Antibody Fv variants against a CsbD family protein

The target is a CsbD family protein from Hyphomicrobiales, possibly a single domain of it: MDWGHLEENWKTFSASVKEKWAKLSEEEIADLKGKREQLEAKIHEVYGHAKEEVKKDVDEWLTALKKKNDSW

The starting binder is an antibody Fv: VH: QVQLVESGGGVVRPGRSLRLSCAASGFTSNSGHMNWVRQAPGKGLEWVAYIDLEDGEKYYRDSVKGRFTISRDDSKNTLYLQMNSLRTEDTAVYYCARKITVPGGNGKASKNKHVWGLGTTVTVSS VL: DIVMTQSPLSLSVTPGEPASISCRSSQSVRDSLAFIALDWYLQKPGHSPQLLIYLASFRASGVPDRFSGSGSGTEYTLKISRVEAEDVGVYYCMQHFTDTPTFGQGTKLEIK

Backbone model:
């Protein structure tokens, strides 16, 4: 699972984004259009976390998606 | 390219044992699951067991717990299914299967591919 | 175990026409990542099964775009927009939400 796969399928992955970062609205998530930098910026803006922490959280989420995809 | 070949099937009486092998060739990763799936004559697919290749955890369908053991030998690239106390309802074609991920090219998304063997036949009858 | 119930159990389709196969789970198979842990397989006559759709809606490598999957809650659907002769076989849904994956009973697709 790489970011290109997420971007091509953003509508499907938006539900996972909402589950992980519940403070983001569905409209905000849709407007990101699958761009990683936009997601990180929005999480930073809404949650107030340091940029390094945001990158780490997105990486961990992506790793979990990859493991799910690789398993089945 | 990855290829899976099952062997070890045969005809046995109830209560006997068989050991199935699934030999993998080609490049394989240390992630994902390897599965045994069976199909009784004229029936649908039935999952039997899997092993998580990353952590070695093993899972079984209830009807085979305590009788069947899944295992692997990484040095031989081989998955096994030890089947003890065989019953007539264990009669089936046994497949091994796994998912692999193929990288996309030139910024394209990765793609999933499944690899299944051709199966090995187990017949348990009096 | 989660019971997977397919309908219809068989269907006969004129070439070029659409087909729709349903799968119902006895409980939700939506995981903690908000994905539906449900796959669709095709077993062509005389062949091993092949993956068509994974996580309810993603097409596997080499699967034509006339195959699509959808669903929510406990209801899931596989659609074929235009059935072709090579689509003949038995279609299975499978859940892998629990540590004990289960298949539906299968749906046999035939050409009229």
């Amino acid at each position: 699972m790489d970011w290109g796969h997420l971007e091509e399928n953003w509508k499907t992955f938006s539900a996972s984004v909402k589950e992980k970062w519940a403070k983001l609205s569905e409209e905000e998530i849709a407007d990101l259009k699958g761009k990683r930098e936009q997601l990180e910026a929005k999480i930073h803006e809404v949650y107030g976390h340091a940029k390094e922490e945001v990158k780490k959280d997105v990486d961990e989420w992506l790793t979990a998606l990859k493991k799910k995809n690789d398993s089945w | 390219q990855v290829q899976l070949v099952e062997s070890g099937g045969g005809v046995v009486r109830p209560g006997r044992s068989l050991r199935l092998s699934c030999a993998a060739s080609g490049f394989t990763s240390n992630s994902g699951h390897m599965n045994w799936v069976r199909q009784a004559p004229g029936k649908g697919l039935e999952w039997v067991a899997y092993i998580d290749l990353e952590d070695g955890e093993k899972y079984y369908r209830d009807s085979v717990k305590g009788r069947f053991t899944i295992s692997r030998d990484d040095s031989k690239n081989t998955l096994y299914l030890q089947m003890n106390s065989l019953r007539t309802e264990d009669t089936a074609v046994y497949y091994c299967a796994r998912k692999i991920t193929v990288p996309g090219g030139n910024g394209k998304a990765s793609k999933n591919k499944h690899v299944w063997g051709l199966g090995t036949t187990v017949t348990v009858s009096s | 175990d989660i019971v997977m119930t397919q309908s219809p159990l068989s269907l006969s389709v004129t070439p070029g026409e659409p087909a729709s196969i349903s799968c119902r789970s006895s409980q939700s198979v939506r995981d903690s990542l908000a994905f539906i842990a449900l796959d669709w397989y095709l077993q062509k006559p005389g062949h091993s099964p092949q993956l068509l759709i994974y996580l309810a809606s993603f097409r596997a490598s080499g699967v034509p775009d006339r195959f699509s999957g959808s669903g929510s809650g406990t209801e899931y659907t596989l659609k074929i927009s235009r059935v072709e002769a090579e689509d003949v076989g038995v279609y299975y849904c499978m859940q892998h939400f629990t540590d004990t994956p289960t298949f539906g009973q299968g749906t046999k697709l035939e050409i009229k």

The site is largely helical. In the starting model, light-chain loops cover target Phe13, Leu65 and their neighbours, and light-chain Asp31 forms a salt bridge with target Lys68. The target's terminal Trp72 sits between the two antibody chains. Residues are numbered sequentially along each chain, not by an antibody scheme. Every structure and binding outcome here is computed, and none is measured. Each round alters the incumbent, the best design so far.

Round 1 puts isoleucine in place of heavy-chain Thr101, in CDR-H3. By the model's reckoning, the variant binds about as well as the incumbent. Both side chains only graze target Asn69 and Asp70, so the hydroxyl seems to matter little here. Threonine stays.

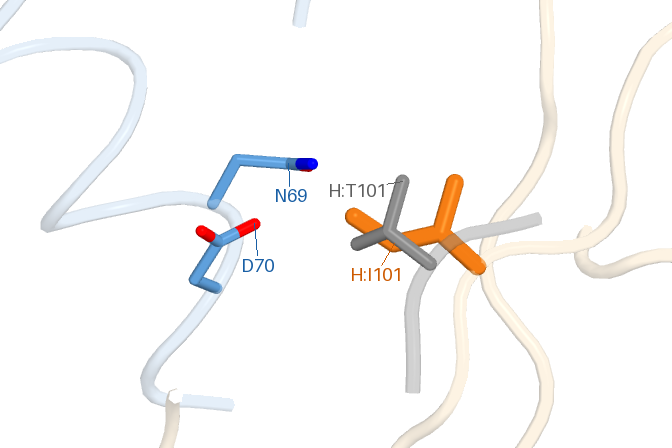
Isoleucine (orange) in place of heavy-chain Thr101 (gray), with target Asn69 and Asp70 (blue). The close-ups each come from a single predicted structure, whose polar contacts are dashed; the discussion ignores those that don't recur across predictions.

Round 2 tries threonine in place of light-chain Leu33, in CDR-L1. Following this substitution, the complex shows impaired predicted binding. Leucine lies against target Ala64 and Leu65 while its backbone hydrogen-bonds to target Ser16. The variant cannot be placed reliably, but a shorter, more polar side chain would plausibly cover that nonpolar patch less well. Leucine stays.

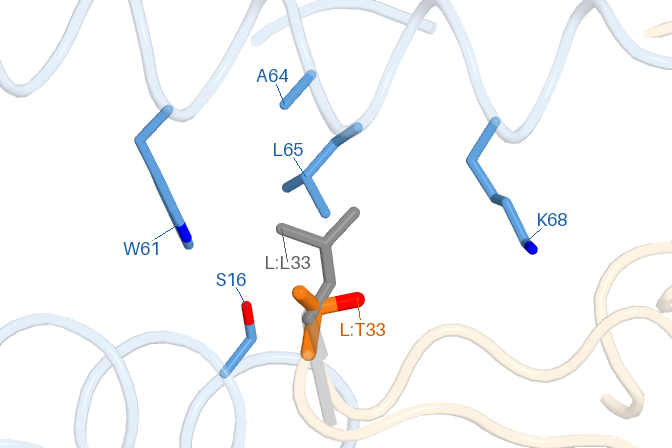
Threonine in place of light-chain Leu33, with target Ser16, Trp61, Ala64, Leu65 and Lys68.

Round 3 combines glutamate in place of light-chain Asp31 with glutamine in place of light-chain Leu55. Under this variant, interaction with the target is expected to be disfavoured. Both original residues meet target Lys68, the CDR-L1 aspartate through its charge and the CDR-L2 leucine through packing. No dependable structure emerges for the variant, and neither substitution can be blamed alone. Both are dropped.

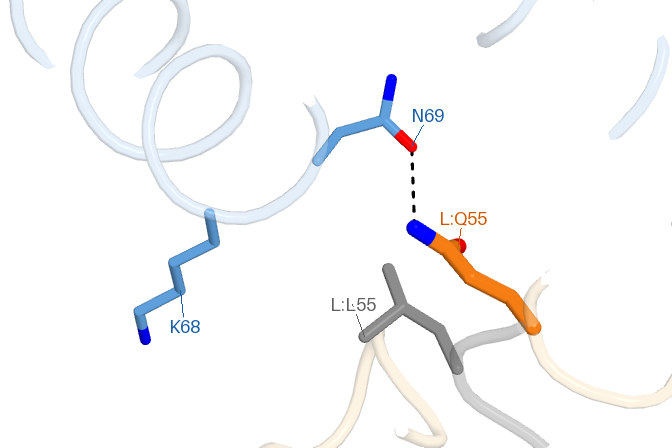
Glutamine in place of light-chain Leu55, with target Lys68 and Asn69.

Round 4 brings asparagine in place of light-chain Ala37 and isoleucine in place of light-chain Phe58. Provided both are present, the binder's hold is predicted to tighten. In CDR-L1, alanine hardly reaches target Lys68, whereas asparagine hydrogen-bonds to it, an amide oxygen being a good partner for a lysine's amino group. In CDR-L2, isoleucine keeps the ring's contacts with target Asn9, Thr12 and Phe13, though not His5. Other packing appears too, including heavy-chain Val37 against target Trp72. The credit cannot be divided, and the pair enters the incumbent.

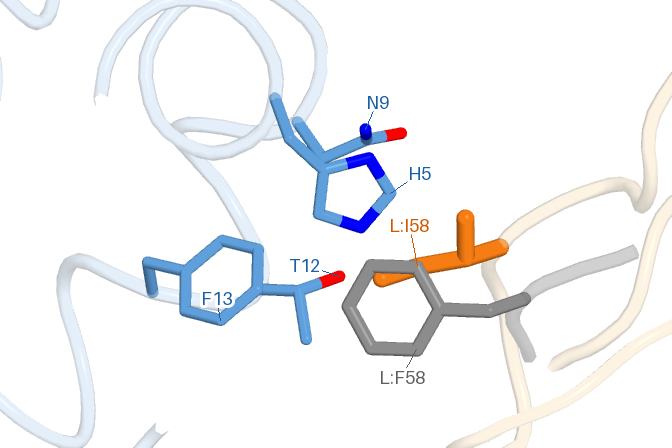
Isoleucine in place of light-chain Phe58, with target His5, Asn9, Thr12 and Phe13.

Round 5 puts histidine in place of light-chain Phe35, in CDR-L1. The model reckons this a weaker binder than the incumbent. Phenylalanine spans target Thr12, Phe13, Ser16, Leu65 and Lys68, and histidine retains only Leu65. A polar ring probably suits the hydrophobic surface of target Phe13 and Leu65 poorly. It is not kept.

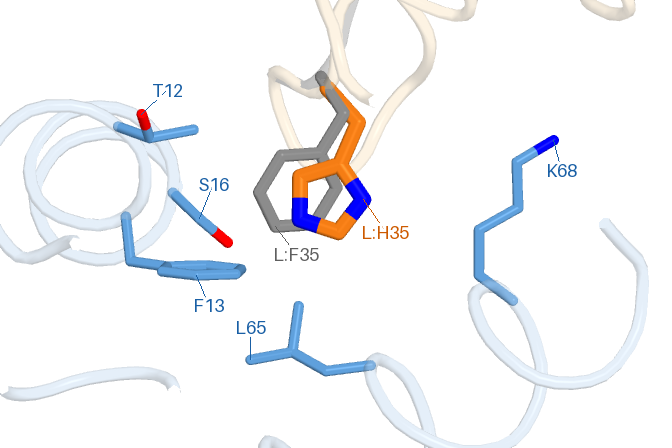
Histidine in place of light-chain Phe35, with target Thr12, Phe13, Ser16, Leu65 and Lys68.

Round 6 tests tryptophan in place of light-chain Asp31. Following the change, computed binding is severely impaired. A neutral indole cannot reproduce the salt bridge to target Lys68, and its bulk may also crowd the site, though the model offers no trustworthy arrangement to inspect. Aspartate stays.

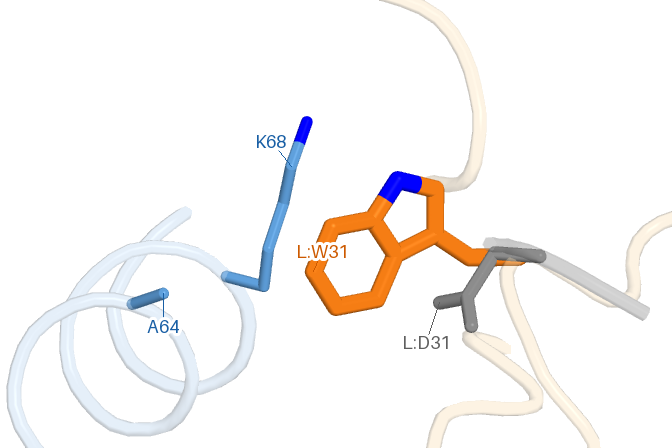
Tryptophan in place of light-chain Asp31, with target Ala64 and Lys68.

Round 7 pairs phenylalanine in place of heavy-chain Ala97 with glutamine in place of light-chain Asp31. Under this pair, interaction is predicted to be strongly disfavoured. The alanine, at the base of CDR-H3, just brushes target Trp72, and a large ring might intrude on that residue's space. Glutamine meanwhile removes the charge facing target Lys68. Without a reliable structure, either or both could be responsible. Neither goes forward.

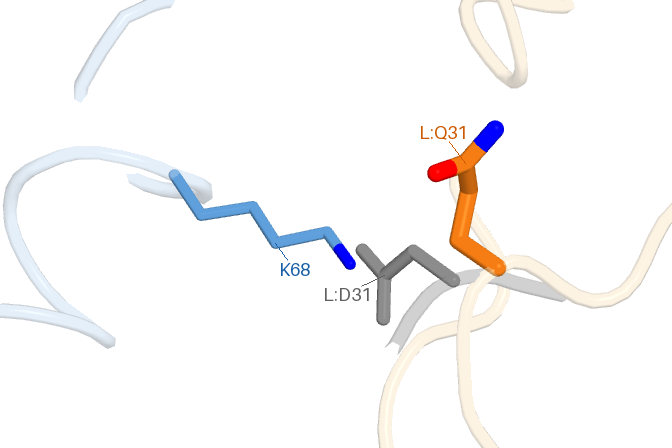
Glutamine in place of light-chain Asp31, with target Lys68.

Round 8 puts threonine in place of heavy-chain Ser110, in CDR-H3. With it present, the binder's hold is expected to stay about the same. Both residues hydrogen-bond to target Asp2 through side chain and backbone, as befits a conserved hydroxyl. Threonine adds a backbone bond to target His5 without evident benefit, and serine remains.

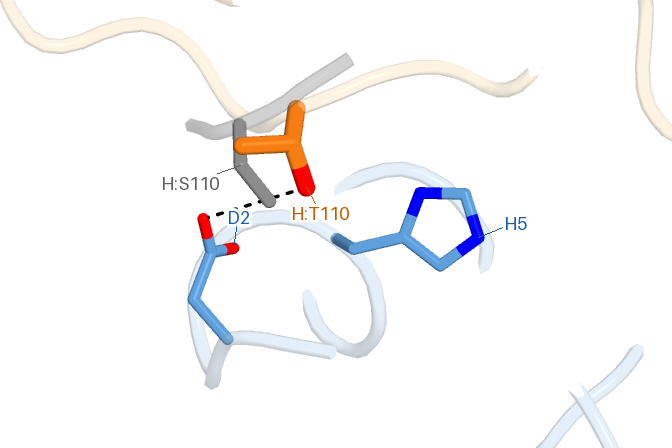
Threonine in place of heavy-chain Ser110, with target Asp2 and His5.

Round 9 tries methionine in place of light-chain Asn37 and glycine in place of light-chain Ala60. By the model's reckoning, this binder roughly equals the incumbent. Methionine packs against target Lys68 where asparagine makes a hydrogen bond, which suggests that the lysine's hydrocarbon stem is also usable. Light-chain position 60, in CDR-L2, has no lasting target contact in either form. The incumbent stands.

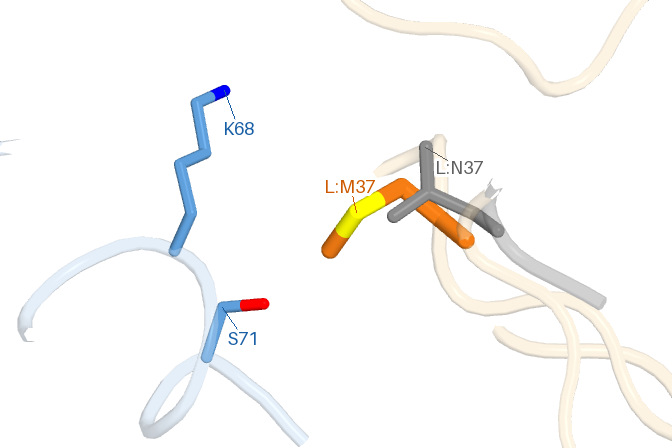
Methionine in place of light-chain Asn37, with target Lys68 and Ser71.

Round 10 puts valine in place of heavy-chain His114, in CDR-H3. Following this substitution, the complex shows improved predicted binding. Histidine rests against target Trp72, while valine scarcely reaches it, so the contacts do not explain the gain. A compact nonpolar residue may simply fit better beside the tryptophan's pocket. Valine joins the incumbent.

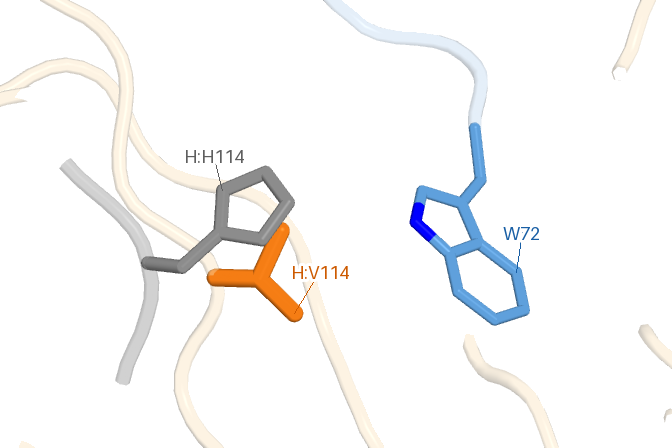
Valine in place of heavy-chain His114, with target Trp72.

Round 11 tests histidine in place of heavy-chain Ala109, in CDR-H3. Under this variant, the modelled interaction is essentially unaffected. Alanine lies against target Gly4, His5 and Glu8, with a backbone hydrogen bond to Glu8. Histidine keeps only the packing with target Gly4 and Glu8, so the lost contacts appear dispensable or compensated. Alanine stays.

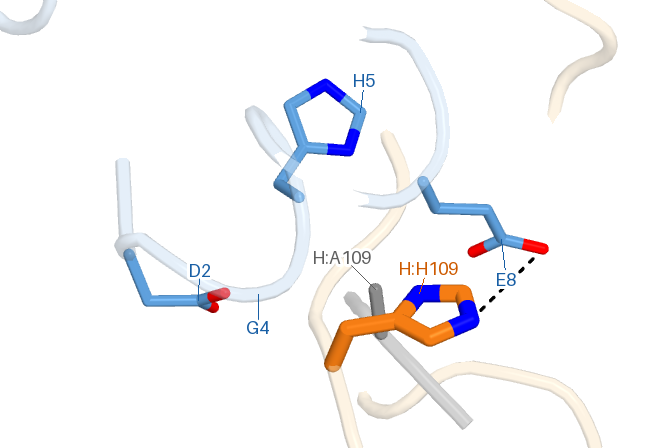
Histidine in place of heavy-chain Ala109, with target Asp2, Gly4, His5 and Glu8.

Round 12 puts aspartate in place of heavy-chain Ser110. With aspartate present, the predicted hold changes little. Serine's hydrogen bond to target Asp2 gives way to two negative charges close together, while the backbone bond to target His5 survives. Such repulsion would normally cost something, but the target's N-terminal end may be exposed or mobile enough to tolerate it. Serine is retained.

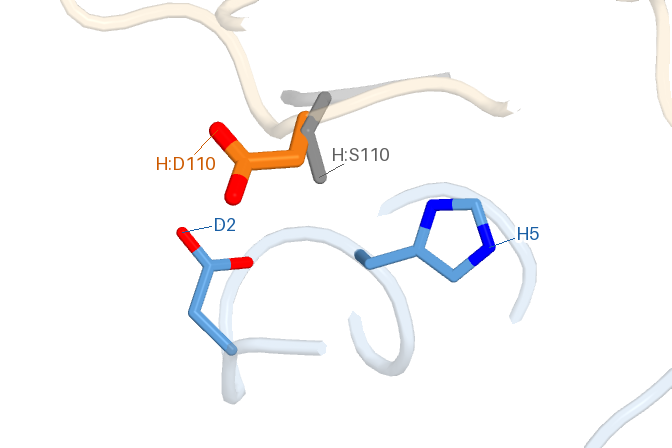
Aspartate in place of heavy-chain Ser110, with target Asp2 and His5.

Round 13 tries serine in place of light-chain Asp31. The model rates this a far weaker binder than the incumbent, and settles on no convincing complex. Serine is small, so crowding is an unlikely cause. Taken with the tryptophan result, this points to loss of the salt bridge with target Lys68. Glutamate keeps the charge and also loses, though less heavily and alongside another substitution, so reach may matter too. Aspartate stays.

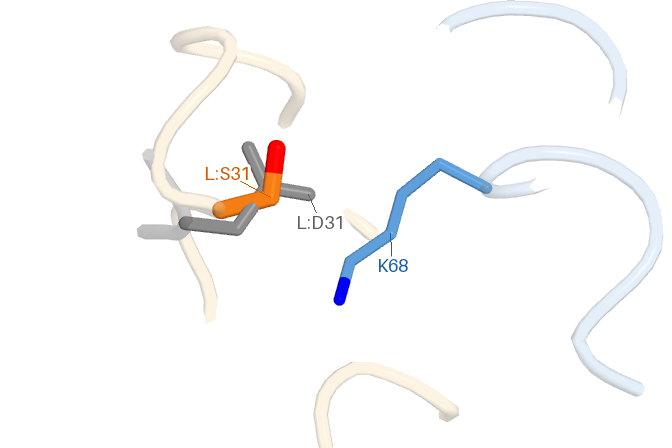
Serine in place of light-chain Asp31, with target Lys68.

Round 14 puts glycine in place of heavy-chain Lys108, in CDR-H3. Following the change, computed binding is about the same. Lysine only skims target Glu8, and glycine makes no persistent contact. The opposite charges apparently contribute little in so loose an encounter. The incumbent keeps its lysine.

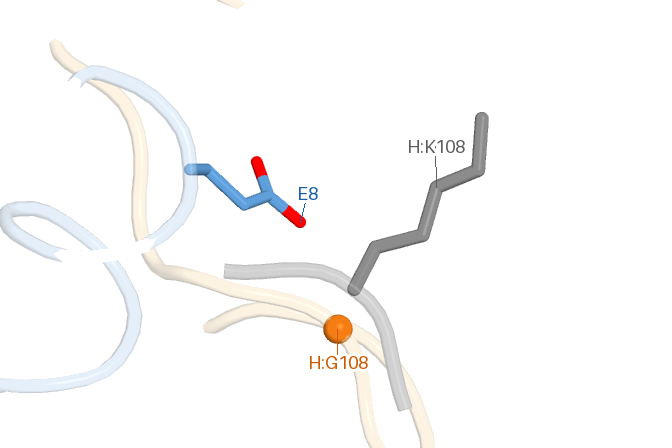
Glycine in place of heavy-chain Lys108, with target Glu8.

Round 15 combines isoleucine in place of heavy-chain Val114 with tyrosine in place of light-chain Arg30. Under this variant, interaction is expected to be largely unaffected. Isoleucine, one carbon larger, packs against target Trp72, while tyrosine gives up the CDR-L1 arginine's salt bridge to target Glu19 and finds no steady contact of its own. The effects may cancel, or both may be small. Neither substitution is adopted.

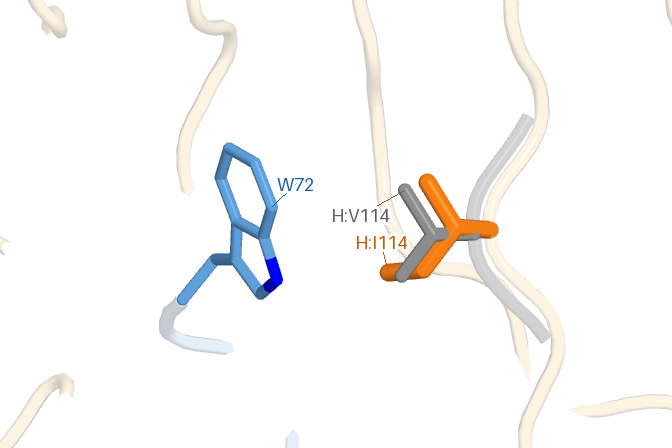
Isoleucine in place of heavy-chain Val114, with target Trp72.

Round 16 brings valine in place of heavy-chain Asn35 and glutamine in place of light-chain Ile58. Provided both are present, the hold is predicted to loosen. Valine, in CDR-H1, touches target Trp72 as asparagine does. Glutamine keeps target Asn9 and Thr12, adding a hydrogen bond to the latter, but loses target Phe13. The polar links from light-chain Arg30, Tyr41 and Tyr54 to target Glu19, Trp72 and His5, respectively, also disappear. Poorer nonpolar cover or a disturbed tryptophan pocket could each account for the result. Both are dropped.

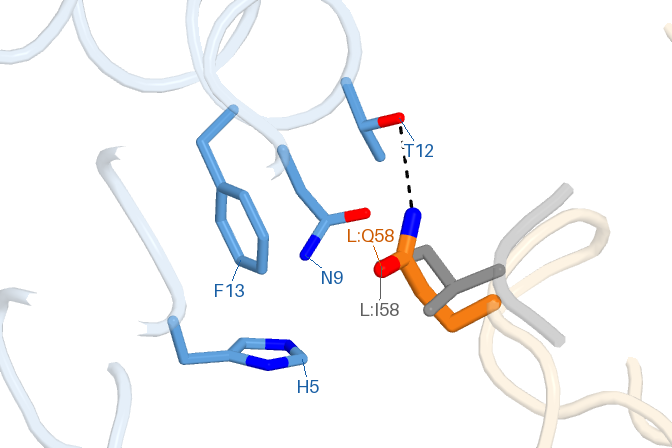
Glutamine in place of light-chain Ile58, with target His5, Asn9, Thr12 and Phe13.

Round 17 puts leucine in place of light-chain Phe35. By the model's reckoning, the variant is a stronger binder than the incumbent. Leucine keeps target Phe13 and Leu65 while giving up Thr12 and Ser16, and light-chain Leu55 now reaches target Phe13. That added contact also appears with histidine at position 35, so it is unlikely to suffice alone. The likelier reading is that this spot favours a nonpolar side chain touching both hydrophobic target residues, and leucine fits more comfortably than a ring. Leucine is carried forward.

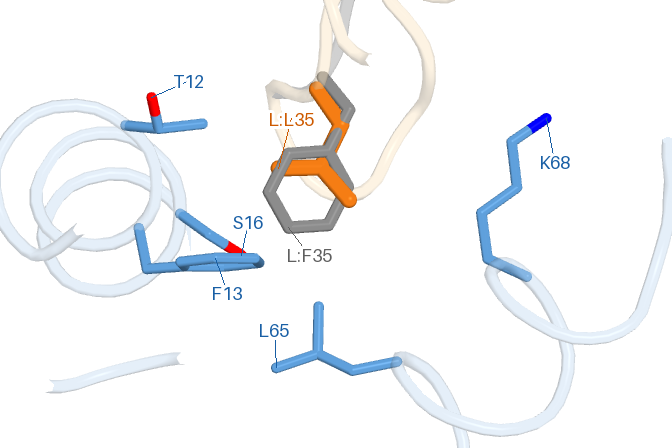
Leucine in place of light-chain Phe35, with target Thr12, Phe13, Ser16, Leu65 and Lys68.

Round 18 pairs methionine in place of heavy-chain Asn35 with tyrosine in place of light-chain Ala34. Following these substitutions, the complex shows impaired predicted binding. Each keeps its predecessor's partners, target Trp72 for methionine and target Ala15 and Glu19 for the CDR-L1 tyrosine. Around target Trp72, however, packing shifts from heavy-chain Val37 and Trp47 to heavy-chain His33 and Val114, and heavy-chain Ser31 loses its hydrogen bond to target Asp70. Added bulk may displace the target's tail, though neither substitution is isolated. The incumbent stands.

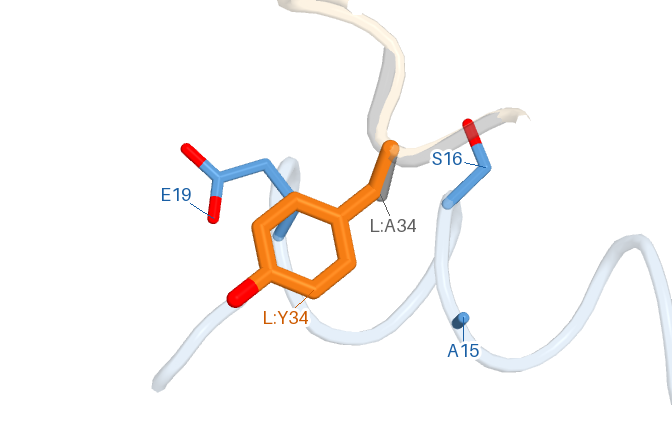
Tyrosine in place of light-chain Ala34, with target Ala15, Ser16 and Glu19.

The best design overall is the round 17 variant, which carries light-chain Leu35, Asn37 and Ile58 and heavy-chain Val114. It is predicted to bind far better than the start, and its interface is modelled with confidence.

Its sequence is: VH: QVQLVESGGGVVRPGRSLRLSCAASGFTSNSGHMNWVRQAPGKGLEWVAYIDLEDGEKYYRDSVKGRFTISRDDSKNTLYLQMNSLRTEDTAVYYCARKITVPGGNGKASKNKVVWGLGTTVTVSS VL: DIVMTQSPLSLSVTPGEPASISCRSSQSVRDSLALINLDWYLQKPGHSPQLLIYLASIRASGVPDRFSGSGSGTEYTLKISRVEAEDVGVYYCMQHFTDTPTFGQGTKLEIK

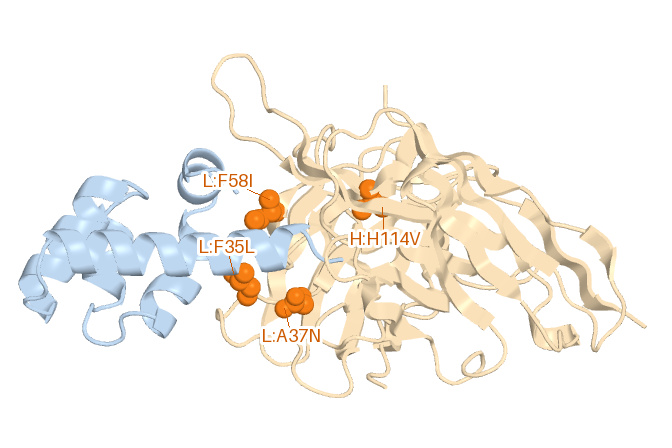
The whole final complex, with the target in pale blue, the binder in pale orange and the side chains that differ from the start as orange spheres.

The predictions favour, most clearly, aspartate at light-chain position 31 facing target Lys68. Beside it, light-chain position 37 appears able to meet that lysine with either a hydrogen bond or packing. Over target Phe13, Ala64 and Leu65, they favour medium-sized aliphatic side chains: leucine at light-chain positions 33 and 35 and, on evidence from paired substitutions only, leucine at 55 and isoleucine at 58. Target Trp72 sits in a pocket formed by both chains, with valine preferred to histidine at neighbouring heavy-chain position 114. Heavy-chain positions 101 and 108 to 110 tolerate the substitutions tried but gain nothing from them.

The predictions argue against removing the charge at light-chain position 31 and against putting polar side chains on the hydrophobic patch. More tentatively, since these changes appear only in pairs, they favour keeping heavy-chain Asn35 and avoiding bulk at heavy-chain Ala97 and light-chain Ala34.